Student: The target is the FAD-binding FR-type domain of Bacillus cereus flavohemoprotein.

Target sequence: KDFRNFVVVKKVKESDVITSFYLKPEDGGKVSSFIPGQYVTVQINIEGETYTHNRQYSLSDAPGKEYYRISVKKEKGVDTPDGKVSNYLHDHVKEGDMLPVSAPAGDFVLN

Starting minibinder: QSLPILDDVVLFNDNGEHNFLELLRDRKSGKLFAKPLAKDAKSKEPQPLELLSSAPNAALVRFRGREAFITKISSD

Folding the sequences together gives this model.
Amino acid sequence: KDFRNFVVVKKVKESDVITSFYLKPEDGGKVSSFIPGQYVTVQINIEGETYTHNRQYSLSDAPGKEYYRISVKKEKGVDTPDGKVSNYLHDHVKEGDMLPVSAPAGDFVLN
Amino acid sequence: QSLPILDDVVLFNDNGEHNFLELLRDRKSGKLFAKPLAKDAKSKEPQPLELLSSAPNAALVRFRGREAFITKISSD
């Protein structure tokens, strides 16, 4: 799976716990098309750690835009590491930052 | 309690409209409802949400008379 550099062009707080990240390719090119229900993988590098975190986020806007949107819920009150990446995105990733993002994936089969 | 919370979801359509919603299910009937998640929403009453088709991470629904997709909002 190949990753492409995306820039956070817009960061919007949607609620007390949900923030949306609008992502455009750093190279100015077009995004790959997708079907509703597909996800992208985002690489997150947290300062001070030697590990890369990969997380899958569903695309939260309709296909056909020149950007991807992901929407991330901040984990609150959790005593486990499960909220580490979501809290990092909320607290430390800002407009102008670069994130590696995969092409859309996932088999979407309606039942 | 009649309407336990299932998930936070985003509802979106081809027109660029979107809503961040709290998805609820009536335990007895299994019927779905949604209410606004945004803190400045004018109305917070649950409204019926009709499931038309579903997949593990998304569904096609009818909400307030319009078809739209919903996806789960990940916290991970």

Tutor: All structures and effects discussed here are a model's predictions, plausible but unconfirmed by measurement.

Student: What does the first step, D8->G + S54->A + F69->T, do to the binder?

Tutor: Predicted binding is greatly reduced, so the starting design remains the parent. In it, D8 forms a salt bridge with target K73 and rests against target I18, S54 shares a backbone hydrogen bond with target N111, and F69 lies against target P36 and F108. The variant cannot be placed reliably. Losing the charge or the ring could explain that, but the substitutions cannot be separated.

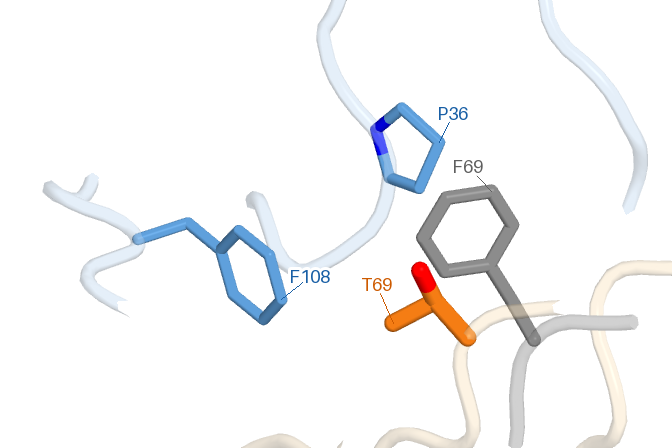
Binder F69->T beside target P36 and F108, with the old side chain gray, the new one orange and target residues blue. Each close-up shows one of several predicted models, with close polar atoms joined by dashes; the text goes by what most predictions agree on, which may be fewer bonds.

Student: And F20->K + S54->L + K72->S?

Tutor: This is predicted to bind far worse and is discarded. The parent's F20 sits against target E14, I18 and S71, while its K72 only grazes target S58. No dependable complex emerges; replacing a contacting ring with a charged chain is one possible cause.

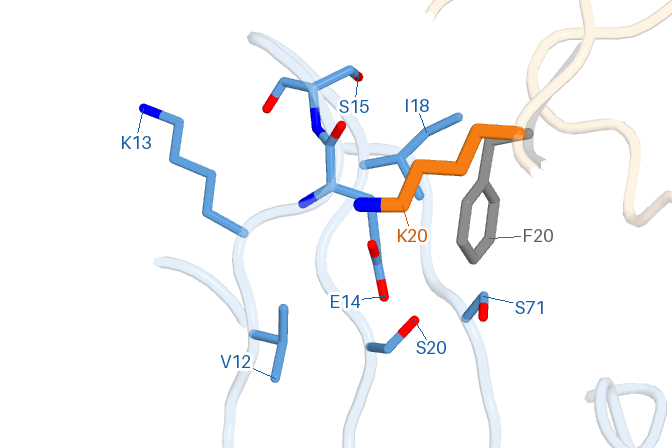
Binder F20->K, overlaid on the parent's pose, near target residues including E14, I18 and S71.

Student: What about S2->R?

Tutor: Predicted binding is essentially unchanged, and the parent stays. Neither side chain at this loop position keeps hold of the target. Binder D76 gains a contact with target V85, to no evident benefit.

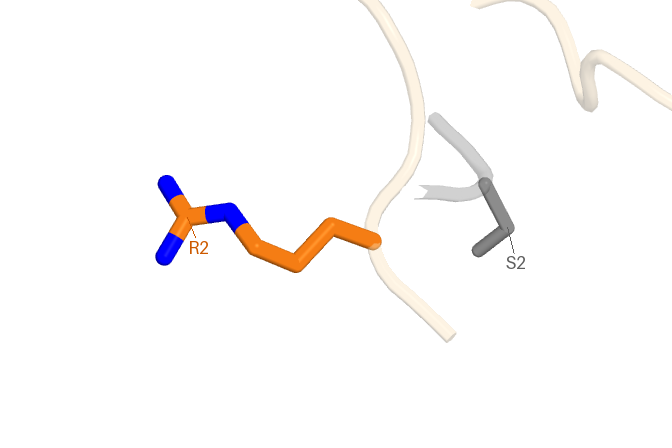
Binder S2->R, with no target residue close enough to show.

Student: What does F20->K do alone?

Tutor: It is predicted to impair binding severely and is dropped. Again the binder has no reliable placement, so this substitution suffices to account for the second step. Lysine presumably cannot replace the flat, nonpolar face that phenylalanine presents to target I18.

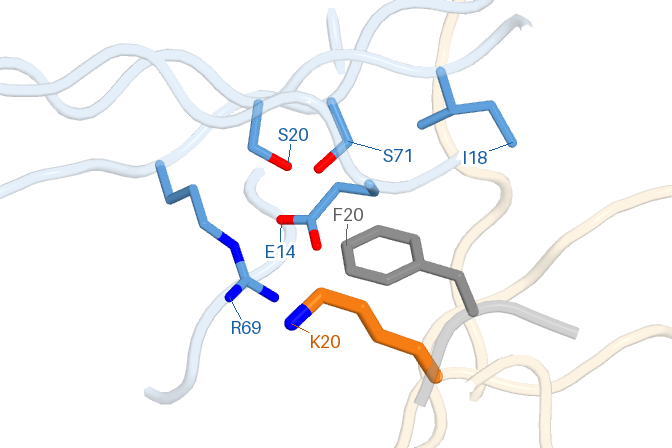
Binder F20->K among target E14, I18, S20, R69 and S71.

Student: And S54->N?

Tutor: Predicted binding stays about level, so the parent is retained. The backbone hydrogen bond to target N111 gives way to faint contact with target V109, L110 and N111, suggesting that this bond is dispensable.

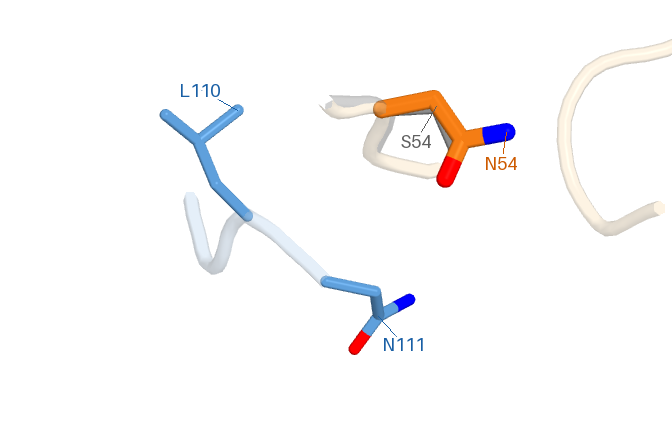
Binder S54->N next to target L110 and N111.

Student: How does K39->I + T71->I + S74->Q fare?

Tutor: It is predicted to bind more tightly and becomes the parent. In a binder loop, K39 touches target D16, whereas I39 leans on target K13 and S15. Binder position 71 remains in light contact, and Q74 keeps the backbone hydrogen bond to target K73 but gives up serine's contact with target Y57. Nearby, binder S75 shifts a backbone hydrogen bond from target S86 to Y57, and binder D76 bonds to target S86. Better seating of these loops may explain the gain, though no single substitution can be credited.

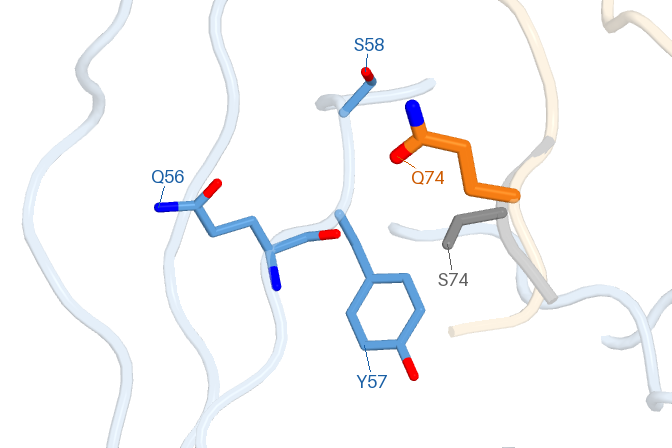
Binder S74->Q beside target Q56, Y57 and S58.

Student: What follows from I39->K + A58->Y + S75->N?

Tutor: Predicted binding falls sharply, and the variant is set aside. Binder K39 forms a salt bridge with target D16, and binder Y58 reaches target P36, G37 and F108 beyond alanine's contact with L110. However, binder N75 lacks the backbone bond to target Y57, and binder D76 loses its bond to target S86. The tyrosine may crowd its neighbors, since binder F69 leaves target L110, or the loosened tail may be responsible.

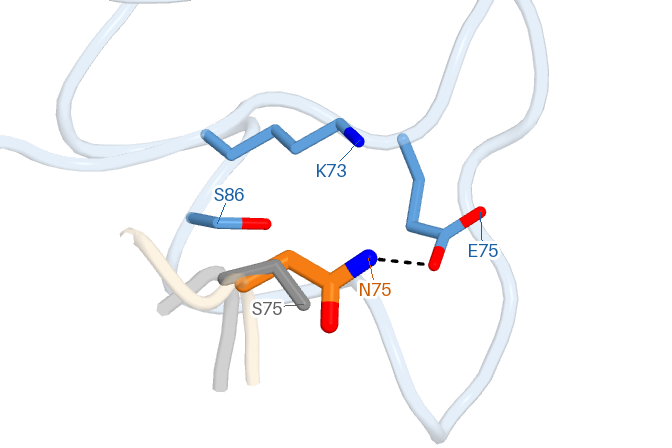
Binder S75->N with target K73, E75 and S86.

Student: What about F20->Y?

Tutor: The variant is predicted to bind more weakly, so F20 stays. Tyrosine still meets target E14 and I18 and adds hydrogen bonds to target E14, S20 and R69. Meanwhile, binder H18 switches its hydrogen bond from target R69 to D61, and binder D8 leaves target I18. The new bonds may not repay the cost of stripping water from the hydroxyl and rearranging its neighbors.

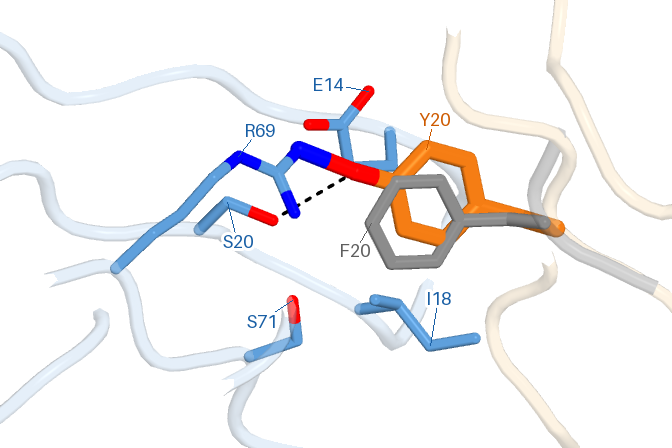
Binder F20->Y among target E14, I18, S20, R69 and S71.

Student: And D7->A + H18->T + F69->W?

Tutor: Predicted binding is improved, making this the parent. Binder position 7 has no lasting contact either way, and T18 preserves histidine's hydrogen bond to target R69. Binder W69 spans target P36, F108 and L110, where the previous parent's F69 reaches only P36 and L110. Binder A55 and A58 also settle against target F108. Fuller coverage of this nonpolar patch is a plausible explanation, although tryptophan's contribution is not isolated.

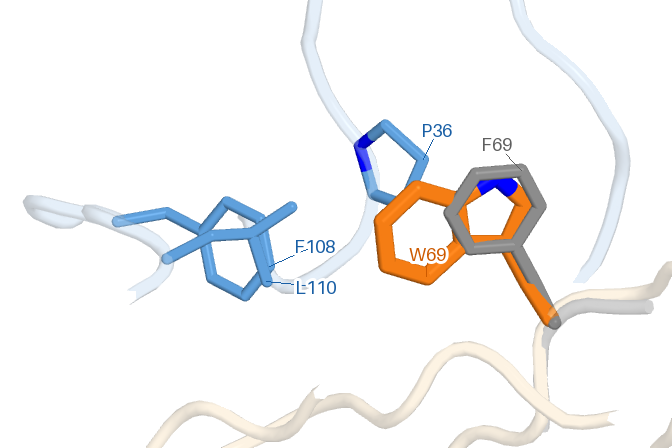
Binder F69->W beside target P36, F108 and L110.

Student: What does L37->I do?

Tutor: It is predicted to improve binding and is carried forward. Both side chains merely brush target S15 and I18, with isoleucine also skimming E14. Nearby, binder I39 gains a backbone hydrogen bond with target E14. Branching closer to the backbone may shape the loop for that bond, apparently outweighing contacts lost with target S71 and F108.

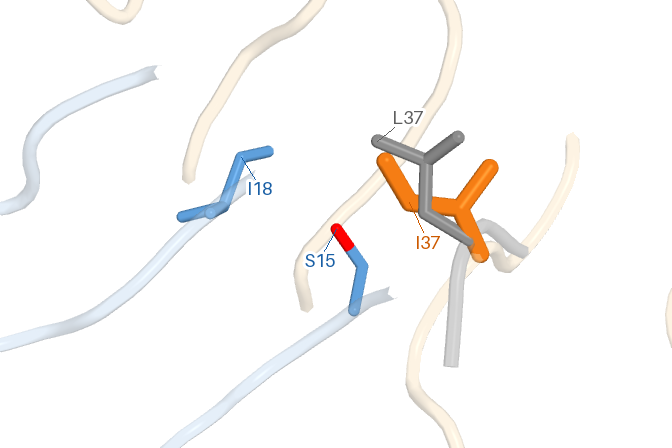
Binder L37->I near target S15 and I18.

Student: How about V10->H + F20->R + Q74->Y?

Tutor: This is predicted to bind much more weakly and is not kept. In the parent, V10 touches target S60, F20 covers target E14 and I18, and Q74 bonds to the backbone of target S58 and K73. The variant has no trustworthy placement. A positive charge at binder position 20 recalls F20->K, but the other substitutions may also contribute.

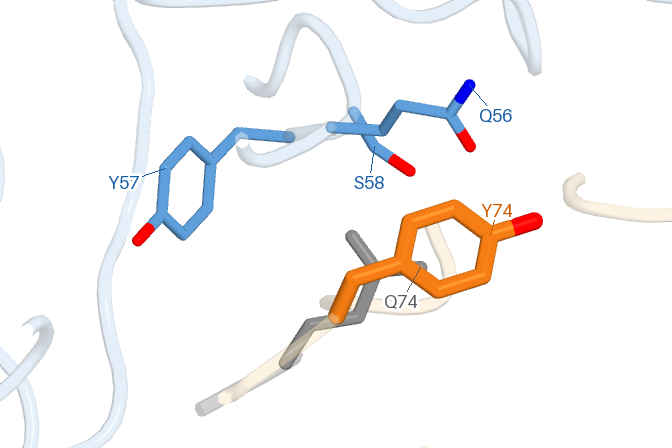
Binder Q74->Y beside target Q56, Y57 and S58.

Student: And F12->S + I37->L + I39->R?

Tutor: Predicted binding is reduced, so the parent stands. Binder F12 spreads over target P36, S60, D61 and A62, whereas serine scarcely reaches A62. Binder R39 gains a salt bridge with target D16 but loses isoleucine's contacts along target K13 to S15, including the backbone bond. I37->L also reverses an earlier gain, so each substitution could carry a cost.

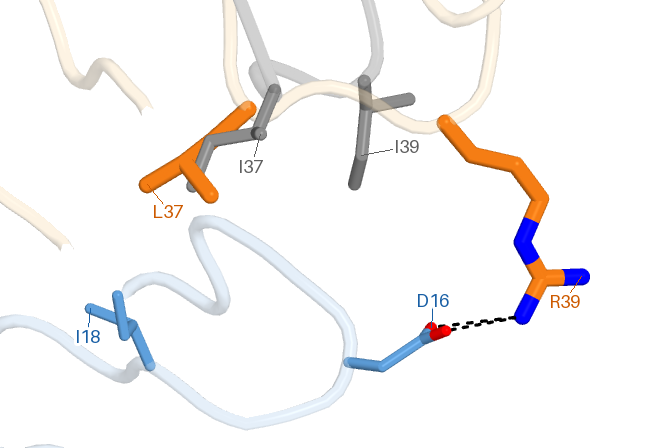
Binder I39->R + I37->L near target D16 and I18, with the parent overlaid on the new pose.

Student: What happens with F12->Y + N13->Q + I73->Q?

Tutor: Binding is predicted to be far worse, and these are dropped. Binder Y12 keeps most of the ring's contacts, trading target P36 for P63, and Q13 loses only a glancing touch on target A62. Binder I73 rests on target I18 and K73, but glutamine meets target S71 instead, and neighboring binder Q74 loses its bonds to target S58 and K73. This suggests that isoleucine helps anchor the tail.

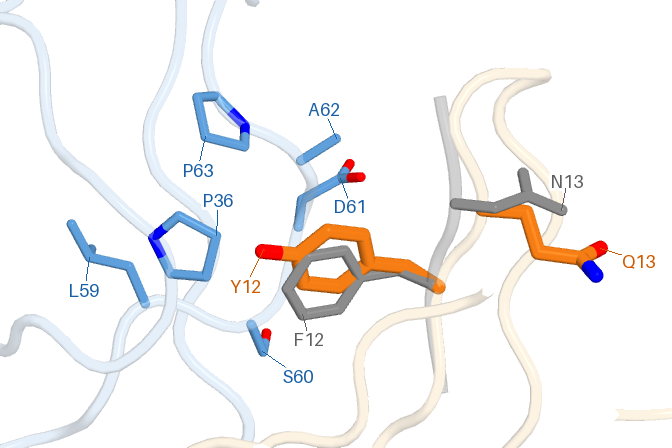
Binder F12->Y + N13->Q beside target P36 and L59 through P63.

Student: What about N13->V + I73->E + S75->D?

Tutor: The combination is predicted to impair binding heavily and is discarded. No reliable complex is available to inspect. In the parent, I73 makes nonpolar contact with target I18, and S75 hydrogen-bonds to target E75. Carboxylates plausibly suit neither place, one facing a greasy side chain and the other a like charge.

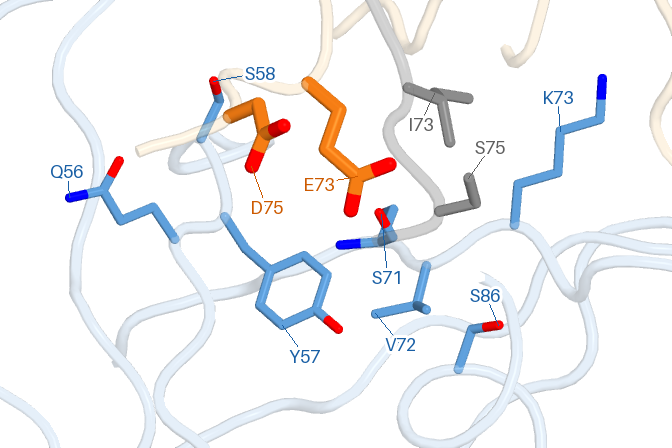
Binder I73->E + S75->D, overlaid on the parent's pose, near target Q56 through S58, S71 through K73, and S86.

Student: And V10->L?

Tutor: Predicted binding is greatly reduced, so valine stays. Both residues touch target S60, and binder A58 even regains target F108, so the contacts do not explain the result. There may be too little room for leucine, or the binder strand may prefer valine.

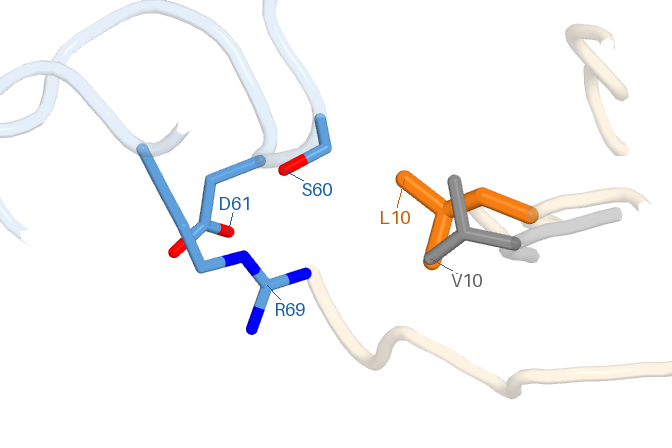
Binder V10->L beside target S60, D61 and R69.

Student: What does V9->A do?

Tutor: It leaves predicted binding about the same and is not adopted. Neither residue engages the target steadily. Elsewhere, binder F20 regains target S71 and binder Q74 loses its bond to target S58, with little net effect.

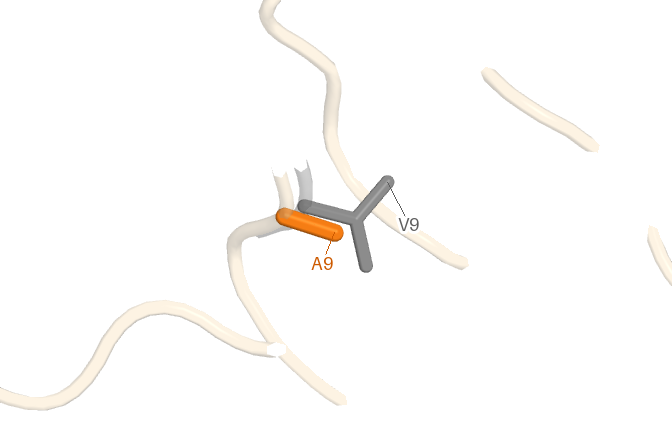
Binder V9->A, with no target residue near enough to draw.

Student: How about L3->R?

Tutor: This is predicted to bind better and becomes the parent. Neither residue at this loop position makes a lasting target contact, and binder D76 loses a salt bridge with target R55. The contacts leave the gain unexplained.

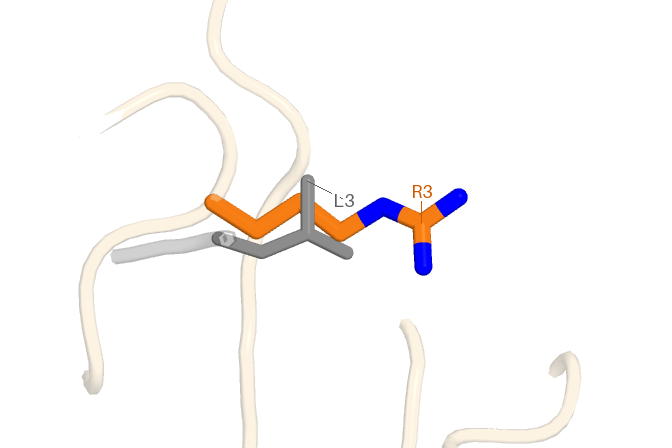
Binder L3->R, with no target residue within drawing range.

Student: And L11->N + Q47->R + S53->A?

Tutor: Predicted binding drops steeply, and the parent is kept. Of these binder residues, only S53 steadily touches the target, at L110, and the variant cannot be positioned with confidence. Losing that contact could matter, or asparagine could destabilize the strand carrying binder V10 and F12, but both ideas are conjecture.

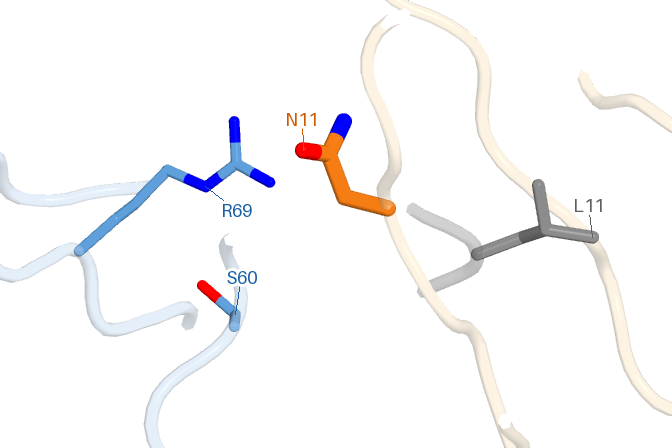
Binder L11->N, overlaid on the parent's pose, near target S60 and R69.

Student: Which design comes out best overall?

Tutor: The one carrying L3->R + D7->A + H18->T + L37->I + K39->I + F69->W + T71->I + S74->Q. It is predicted to bind far better than the start, with a confidently modelled interface.

Final sequence: QSRPILADVVLFNDNGETNFLELLRDRKSGKLFAKPIAIDAKSKEPQPLELLSSAPNAALVRFRGREAWIIKIQSD

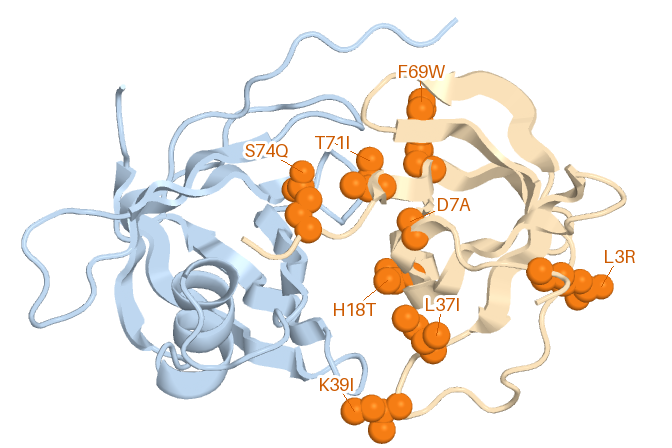
The whole final complex, with the target pale blue, the binder pale orange and side chains that differ from the start as orange spheres.

Student: So what does this target want from a binder?

Tutor: The predictions favor nonpolar side chains of particular shapes on the binder's strands: F20 against target E14 and I18, compact V10 on target S60, and F12 over target S60 to A62. They also favor a design with W69 across target P36, F108 and L110, alongside small binder residues at 55 and 58. The evidence is firmest at positions 10 and 20, where single substitutions isolate the effect.

Around these, the favored design pairs binder D8 with target K73 and binder T18 with target R69. Isoleucines at binder 37 and 39 accompany a backbone bond to target E14. In the binder's tail, nonpolar I73 rests on target I18 and K73, while polar Q74, S75 and D76 hydrogen-bond to target K73, E75 and S86, respectively.

The predictions argue against lysine or tyrosine at binder 20 and leucine at 10. Less directly, from combined steps, they disfavor polar or charged residues at 73, bulk at 58, small replacements for the rings at 12 and 69, and trading binder I39 for a salt bridge to target D16. They tend to favor a close nonpolar fit over extra polar bonds gained at its expense.